Client: The site I'm looking at has a methionine exposed on a helix, between a greasy patch and a run of charged residues. The target is an HscB co-chaperone homolog from Betaproteobacteria.

Target sequence: MEQEFVMQTMTHTNYFELFGLAPSYRIDMTLLENTFCRLQGELHPDRHASHSENERRMALQMSADVNDAYRTLRHPVSRAQCLIRLAGYAEAENSATVSPAFLTAQMEWREAIEEASAMQDIKVLEVLARRLRHKLTTQENELAAMLDEQGDFQAAALRMNELRFYEKLRNDIDDVIENMESTTSHGRV

Starting minibinder: MDEEILKLLEEMLERAKGGNFSRSAWRDFKRRVLEKVKDGITAEQLELFVEIYYFYLNSWSKR

Here is the predicted structure of the unmutated complex.
């Protein structure tokens, strides 16, 4: 029982434990960063130069695993996905559908961006970006509550998928604005 | 249902790649998609829809 429990914990890939963090959506990003830097320093191949070829290879593999865990935990969507999977709700990610209302909203956002872009109306694009930033903040706060307070991993999976699409919208608006500003600035990088 | 939505998305992707994709065609595409999705769509299907929208934008940027 005790040995089986330990093996199950080790096989669940708890990235939070690697950084000394409790599994949570809201985490101490300074602690994450500081621990990452320390682990990478300890695992650097040069620190193992006098070791066997196998030991150096294992250190390189561990360094890669630490990198993957860090990238997962520093990004909100992948951090949420990690939590959902740790809770045993991985299937909720694949079964979650977006509603017709969400689809309609996504279409309306993209149509508004396209119309403003076609008219080169940067003021409207800036208004859309501001509204989208507010929407992203609201969605992220609700996701945090689902994961950290309510333990509603089924609802969290849907909210995580929605957040991903709002993030894509933000990137699209930012790209449109950047391109218009670059064109106006006459080819500056 | 799933097959009908996928067929519609594939049709619109081919039209967008062909460069004959007006604003009115986009509005018609949106209407047809909404008529077929009563219970929602998967995240993967929405990703394909977004890809089609990206082709539409690039087509209008004279690419």
């Amino acid at each position: 029982m005790e040995q089986e429990f330990v093996m199950q914990t080790m096989t669940h890939t708890n990235y939070f434990e690697l950084f000394g963090l409790a599994p949570s959506y809201r985490i101490d990003m300074t602690l994450l960063e500081n621990t990452f830097c320390r682990l990478q320093g300890e695992l650097h191949p040069d620190r193992h130069a006098s070791h066997s070829e196998n030991e150096r290879r294992m250190a390189l593999q561990m360094s890669a695993d630490v990198n993957d865990a860090y990238r997962t935990l520093r990004h909100p969507v992948s951090r949420a996905q990690c939590l959902i999977r740790l809770a045993g709700y991985a299937e909720a990610e694949n079964s979650a559908t977006v509603s017709p209302a969400f689809l309609t909203a996504q279409m309306e956002w993209r149509e508004a961006i396209e119309e403003a872009s076609a008219m080169q109306d940067i003021k409207v694009l800036e208004v859309l970006a501001r509204r989208l930033r507010h929407k992203l903040t609201t969605q992220e706060n609700e996701l945090a509550a689902m994961l950290d307070e309510q333990g509603d991993f089924q609802a969290a999976a849907l909210r995580m998928n929605e957040l991903r699409f709002y993030e894509k919208l933000r990137n699209d608006i930012d790209d449109v604005i950047e391109n218009m500003e670059s064109t106006t600035s006459h080819g500056r990088v | 249902m799933d097959e009908e939505i996928l067929k519609l998305l594939e049709e619109m992707l081919e039209r967008a790649k062909g460069g004959n994709f007006s604003r009115s065609a986009w509005r018609d595409f949106k209407r047809r998609v909404l008529e077929k999705v009563k219970d929602g769509i998967t995240a993967e299907q929405l990703e394909l829809f977004v890809e089609i929208y990206y082709f539409y934008l690039n087509s209008w940027s004279k690419r």

How do they meet?

Consultant: The structures and every change in binding here come from prediction, not measurement. That methionine is the target's Met107, flanked by hydrophobic Phe102, Leu103 and Phe165 and charged Arg110, Glu111 and Glu114. The binder covers them with its second and third helices, while its connecting loop runs alongside the target's Val98. Residues numbered up to 63 are the binder's here, and higher ones are the target's. Each step is compared with the baseline, the best design so far.

Client: What does Arg27→Gln do, in the binder's second helix?

Consultant: It is predicted to be neutral, so the baseline stands. Neither side chain keeps a steady hold on the target. The binder's Trp26 loses its hydrogen bond to the target's Glu111, apparently at little cost.

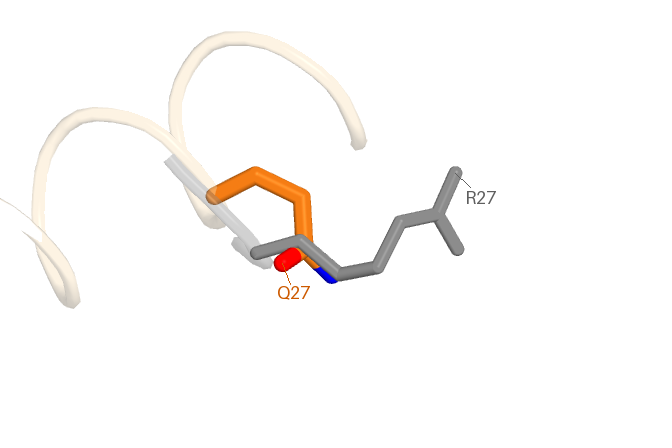
Arg27→Gln, with the old side chain gray and the new one orange; target residues, blue in these close-ups, are too distant to appear here. Throughout, dashed lines are the polar contacts of just the one model drawn; the text counts only contacts that most of the models share.

Client: And Val33→Leu, further along that helix?

Consultant: The predicted effect is positive, and Leu33 enters the baseline. Valine rests against the target's Met107, whereas leucine reaches Leu103. The extra carbon probably fills the hydrophobic patch better, and leucine is also more comfortable in a helix.

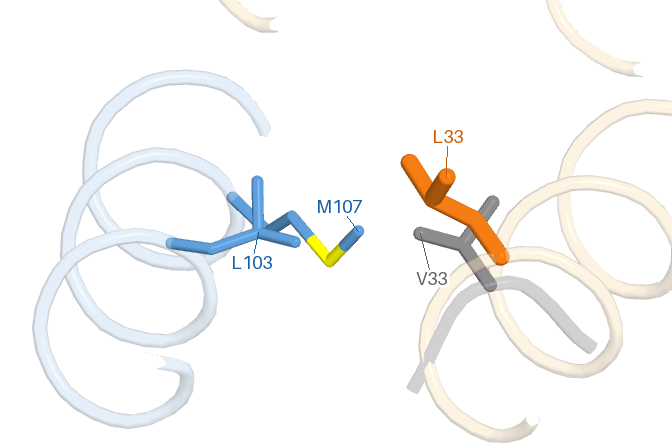
Val33→Leu beside the target's Leu103 and Met107.

Client: What about Leu46→Met, in the third helix?

Consultant: That is predicted to be harmless but no improvement, so leucine stays. Leucine lies against the target's Phe102 and Phe165. Flexible methionine keeps both and adds Val98, Leu103 and Gln106, yet this wider reach brings no clear computed gain.

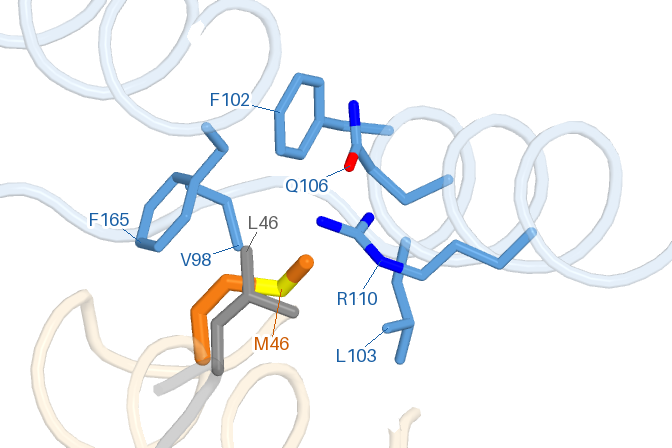
Leu46→Met among the target's Val98, Phe102, Leu103, Gln106 and Phe165.

Client: How does Leu34→Glu/Lys38→Glu fare?

Consultant: The calculation disfavors it, and the baseline is unchanged. In the second helix, Leu34 covers the target's Leu103 and Met107, while glutamate keeps only Met107. Loop position 38 just grazes Pro100 either way. Putting a charge on a greasy surface is the likelier problem, though the replacements aren't separated. A new hydrogen bond from the binder's Tyr56 to Glu114 doesn't compensate.

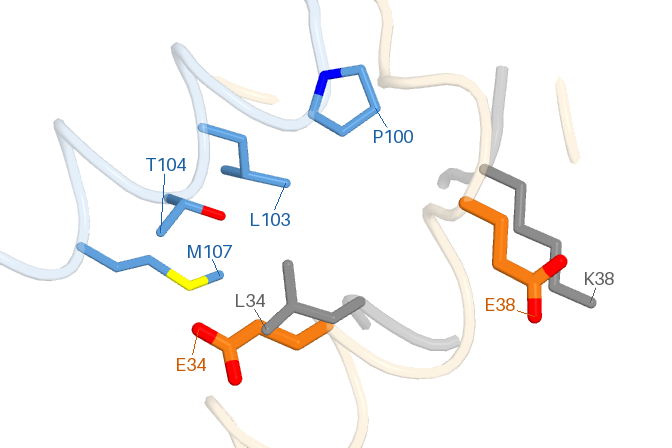
Leu34→Glu/Lys38→Glu near the target's Pro100, Leu103 and Met107.

Client: Suppose the third helix takes Ala43→Met/Leu46→Pro.

Consultant: The pair is predicted to be strongly deleterious and is dropped. Ala43 and Leu46 both meet the target's Phe165 in the baseline, but the variant can't be placed reliably, so its contacts are unknown. Proline lacks the backbone NH a helix needs, and methionine may crowd a spot that fits alanine. Either could contribute.

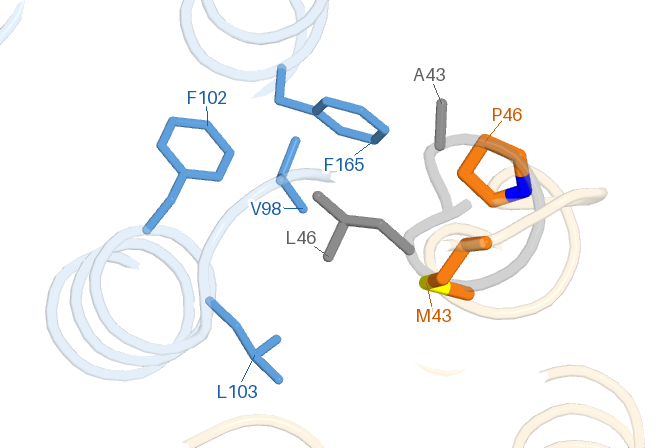
Ala43→Met/Leu46→Pro laid onto the earlier design's pose, with the target's Phe102, Leu103 and Phe165.

Client: What happens with Leu46→Tyr?

Consultant: Its predicted effect is negative, so Leu46 remains. Tyrosine reaches the same target residues as methionine and adds a hydrogen bond to Gln106, but the binder's Val50 loses Phe165. Perhaps the rigid ring displaces its neighbor where a flexible chain can adapt.

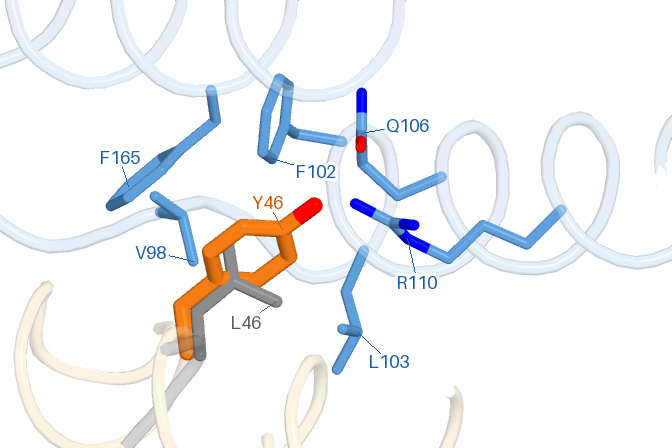
Leu46→Tyr among the target's Phe102, Leu103, Gln106 and Phe165.

Client: And Ile41→Met/Leu57→Ile?

Consultant: This step is favored by the calculation, and both replacements join the baseline. Loop residue 41 still makes a backbone hydrogen bond with the target's Val98 and nestles against Val98 and Leu103. Residue 57, in the third helix, still leans on Glu114. The unchanged contacts don't explain the gain, and neither replacement can take the credit alone.

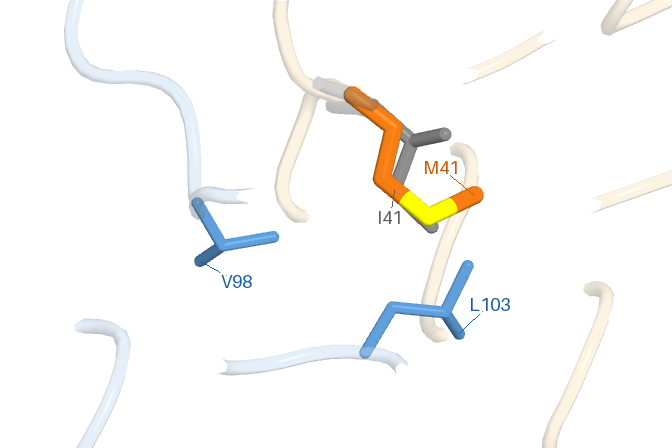
Ile41→Met beside the target's Val98 and Leu103.

Client: What comes of Ala43→Ser/Glu47→Arg?

Consultant: It is predicted to be very harmful, and neither is kept. Ala43 touches the target's Asn161 and Phe165, but serine retains only Phe165. Arginine meets Phe165 as glutamate does, yet brings a positive charge toward the target's Arg164 and Lys168, so repulsion is plausible. The binder's Tyr54 also loses its close fit against Asp172.

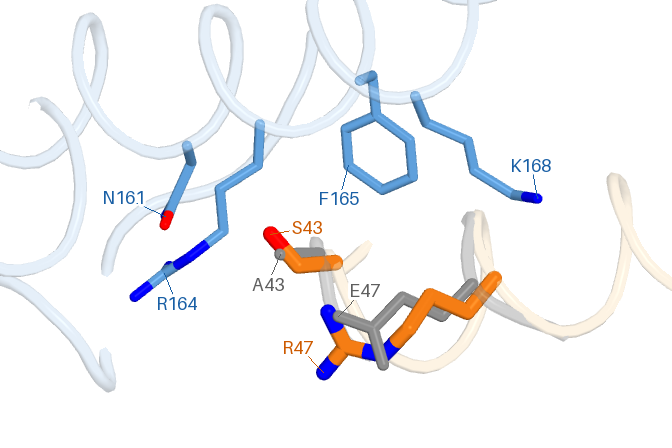
Ala43→Ser/Glu47→Arg near the target's Asn161, Arg164, Phe165 and Lys168.

Client: How about Met41→Leu/Glu47→Ser?

Consultant: The pair is predicted to be neutral, leaving the baseline as it is. Leucine preserves the loop's hydrogen bond to the target's Val98, which needs only backbone atoms, and its contacts with Val98 and Leu103. Serine hardly reaches Phe165. Unless the two effects cancel, position 47 can manage without its negative charge.

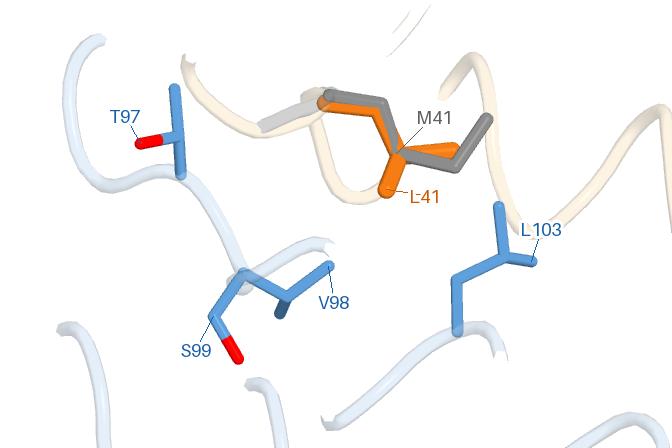
Met41→Leu with the target's Thr97, Val98, Ser99 and Leu103.

Client: What does Leu34→Asp/Asp39→Ala do?

Consultant: The predicted effect is strongly negative, so it is set aside. Short, charged aspartate gives up Leu34's contacts with the target's Leu103 and Met107. The binder's Leu33 and Val37 also lose Leu103, and Lys30 loses its salt bridge to Glu111. Loop residue 39 only skims the target before and after. As with glutamate, I suspect the acid at 34, which may loosen the whole hydrophobic cluster.

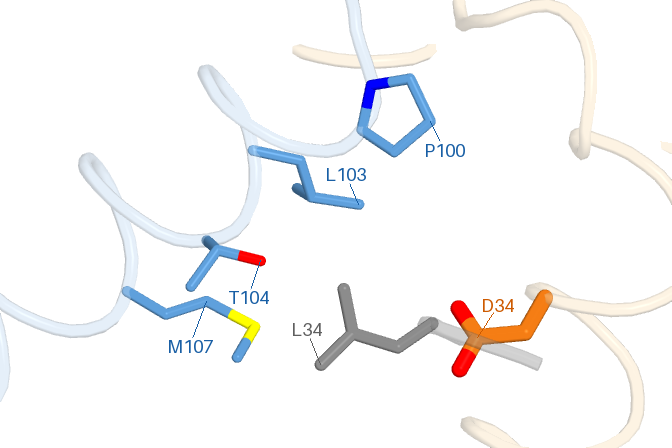
Leu34→Asp facing the target's Pro100, Leu103, Thr104 and Met107.

Client: And Glu47→Arg/Phe49→Ile, both in the third helix?

Consultant: They are predicted to be deleterious and aren't carried forward. Phe49's ring spans the target's Leu103 and Met107, which the smaller isoleucine scarcely reaches. Arg47 keeps Phe165, but the binder's Tyr54 again slips from Asp172, and Leu34 leaves Met107. Both lost hydrophobic cover and an ill-placed positive charge could matter.

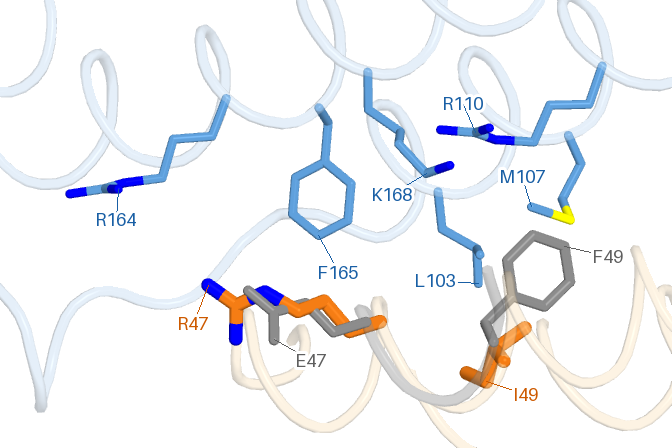
Glu47→Arg/Phe49→Ile with the target's Leu103, Met107, Arg164, Phe165 and Lys168.

Client: Where does Lys30→Leu/Leu46→Met come out?

Consultant: It is heavily disfavored by the calculation, so the baseline holds. In the second helix, Lys30 lays its carbon chain on the target's Met107 and forms a salt bridge with Glu111. Leucine touches both but offers the acid no polar partner. Met46 reaches Val98, Leu103, Gln106 and Phe165, though it misses Phe102. Since Met46 alone is predicted to be neutral on an earlier baseline, suspicion falls mainly on Leu30.

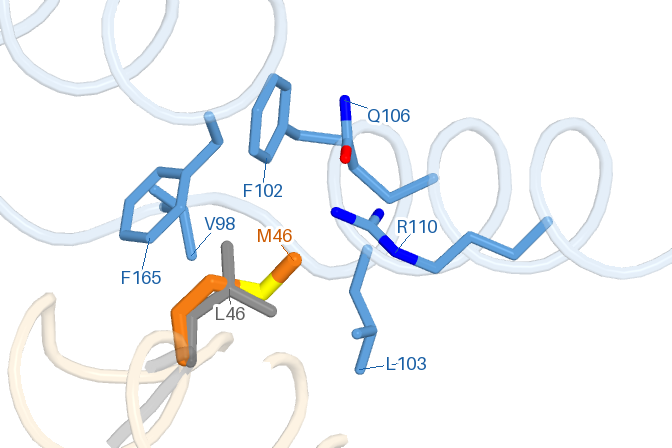
Leu46→Met surrounded by the target's Val98, Phe102, Leu103, Gln106 and Phe165.

Client: What about Tyr54→Asp, in the third helix?

Consultant: That is predicted to be harmful, and tyrosine stays. Tyr54 lies against the target's Asp172 and hydrogen-bonds to it. Aspartate gains a salt bridge with Lys168 but puts its negative charge close to Asp172. That repulsion and the missing ring probably outweigh the new pairing.

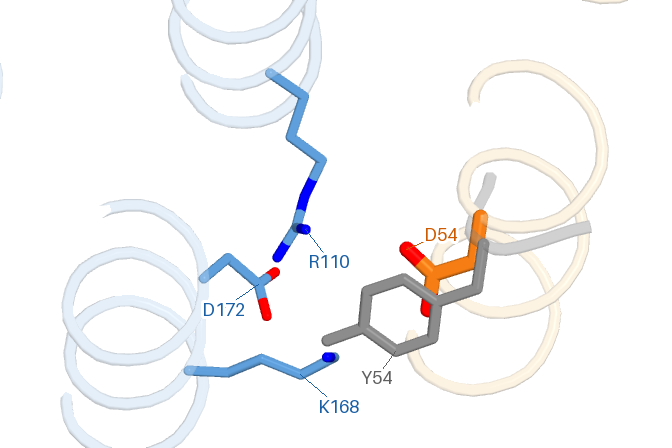
Tyr54→Asp near the target's Arg110, Lys168 and Asp172.

Client: And Lys30→Gln/Tyr53→Gln?

Consultant: The predicted effect is negative and large, so both are discarded. Gln30 keeps the target's Met107 but can't form the salt bridge to Glu111. In the third helix, Gln53 still meets Arg110, though without the flat ring that suits an arginine side chain. Neighboring Tyr54 loses its hold on Asp172 too. This step can't apportion the loss between the two.

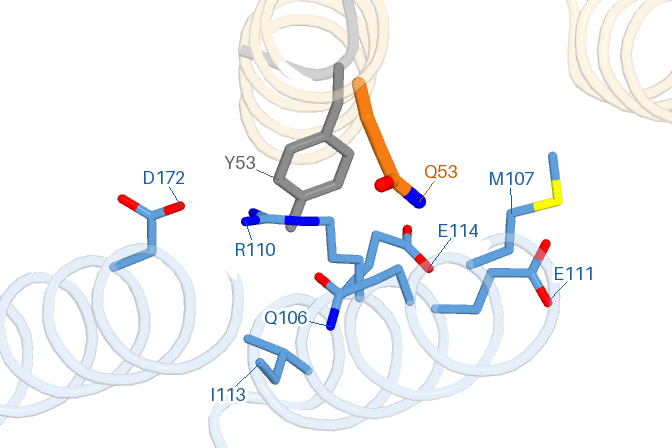
Tyr53→Gln with the target's Met107, Arg110, Glu111 and Glu114.

Client: How does Leu46→Met/Phe49→Tyr do?

Consultant: It is predicted to be beneficial and becomes the baseline. Met46 keeps the target's Phe102 and Phe165 and adds Leu103 and Gln106. Tyr49 covers Leu103 and Met107 as phenylalanine does, with no hydrogen bond to the target apparent for its hydroxyl. The binder's Tyr53 gains Glu114, while Val50 leaves Arg110 and Lys30 loses its salt bridge, so that bridge seems dispensable here. Met46's earlier neutral result points to Tyr49 or the combination, but Tyr49 isn't tried alone.

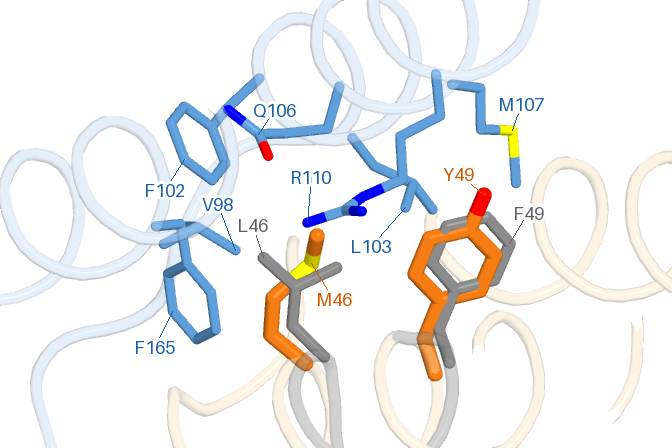
Leu46→Met/Phe49→Tyr against the target's Phe102, Leu103, Gln106, Met107 and Phe165.

Client: What does Val37→Tyr/Glu44→Arg give?

Consultant: The calculation strongly disfavors it, and the baseline is retained. In the binder's loop, Val37 sits against the target's Pro100 and Leu103. Tyrosine keeps those and extends to Val98 and Ser99, hydrogen-bonding to their backbone. Position 44, in the third helix, has no lasting target contact either way. The contacts don't account for the drop; the ring might strain the loop, or the charge reversal might be unfavorable.

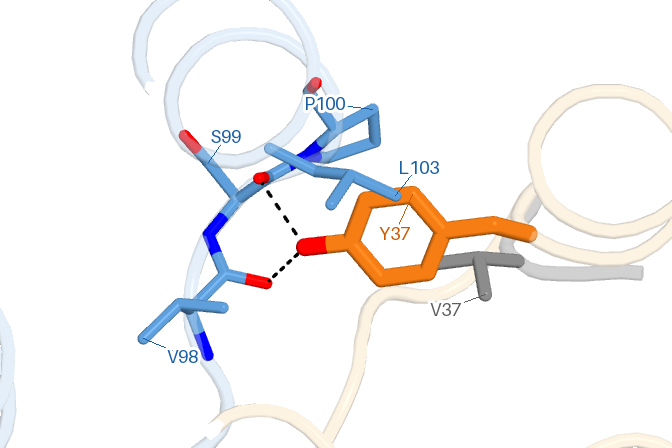
Val37→Tyr beside the target's Val98, Ser99, Pro100 and Leu103.

Client: And Arg27→Gln/Tyr53→Gln?

Consultant: This is predicted to be highly deleterious and isn't adopted. Position 27 still stays clear of the target. Tyr53 rests on the target's Arg110 and Glu114, whereas glutamine hydrogen-bonds to both but fits closely only against Arg110. The binder's Leu33 and Leu34 also lose Leu103. Given Gln27's earlier neutral prediction, the lost ring is the likely cause, and the new hydrogen bonds don't appear to replace it.

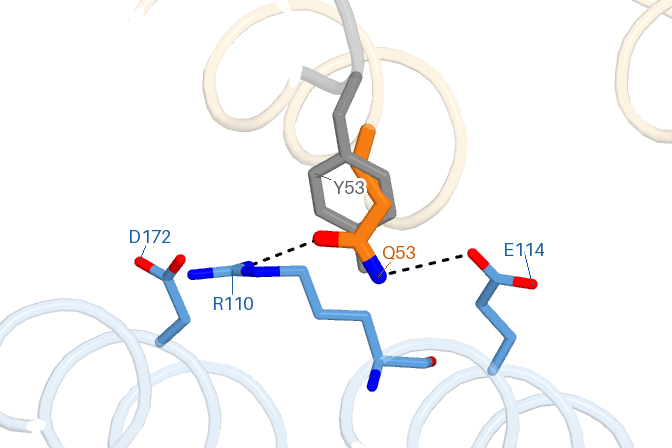
Tyr53→Gln with the target's Arg110, Glu114 and Asp172.

Client: Which design comes out best overall?

Consultant: The one carrying Val33→Leu/Ile41→Met/Leu46→Met/Phe49→Tyr/Leu57→Ile. It is predicted to bind far better than the starting design, and its interface is modelled with confidence.

Final sequence: MDEEILKLLEEMLERAKGGNFSRSAWRDFKRRLLEKVKDGMTAEQMELYVEIYYFYINSWSKR

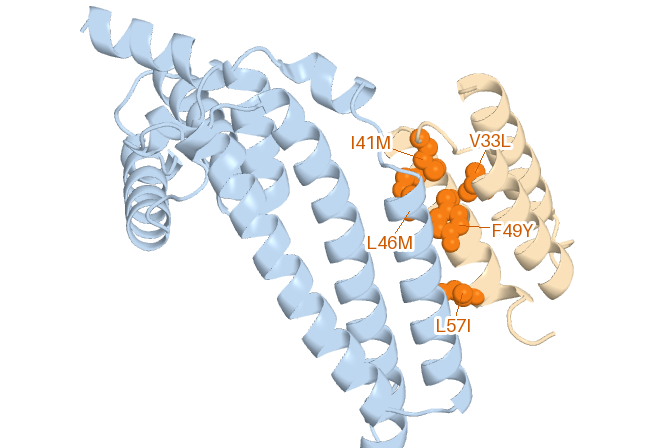
The whole final complex, with the target pale blue, the binder pale orange and the side chains that differ from the start as orange spheres.

Client: So what does this target want from a binder?

Consultant: The predictions favor hydrophobic cover over the target's Leu103 and Met107, supplied by leucines at binder positions 33 and 34 and an aromatic ring at 49. They favor methionine or leucine at 46, against Phe102 and Phe165, and an aliphatic residue at 41, whose backbone pairs with Val98. On the charged side, they favor Tyr53 across Arg110 and Glu114, and Tyr54 against Asp172, with isoleucine or leucine at 57. Keeping Lys30, Val37 and Ala43 looks prudent, though that evidence comes only from paired replacements.

The calculations argue against tyrosine at 46 and aspartate at 54. Paired steps also warn against acids at 34, proline at 46, arginine at 47, isoleucine at 49 and glutamine at 53. In these predictions, a new hydrogen bond or salt bridge doesn't make up for losing a well-fitted hydrophobic or aromatic side chain.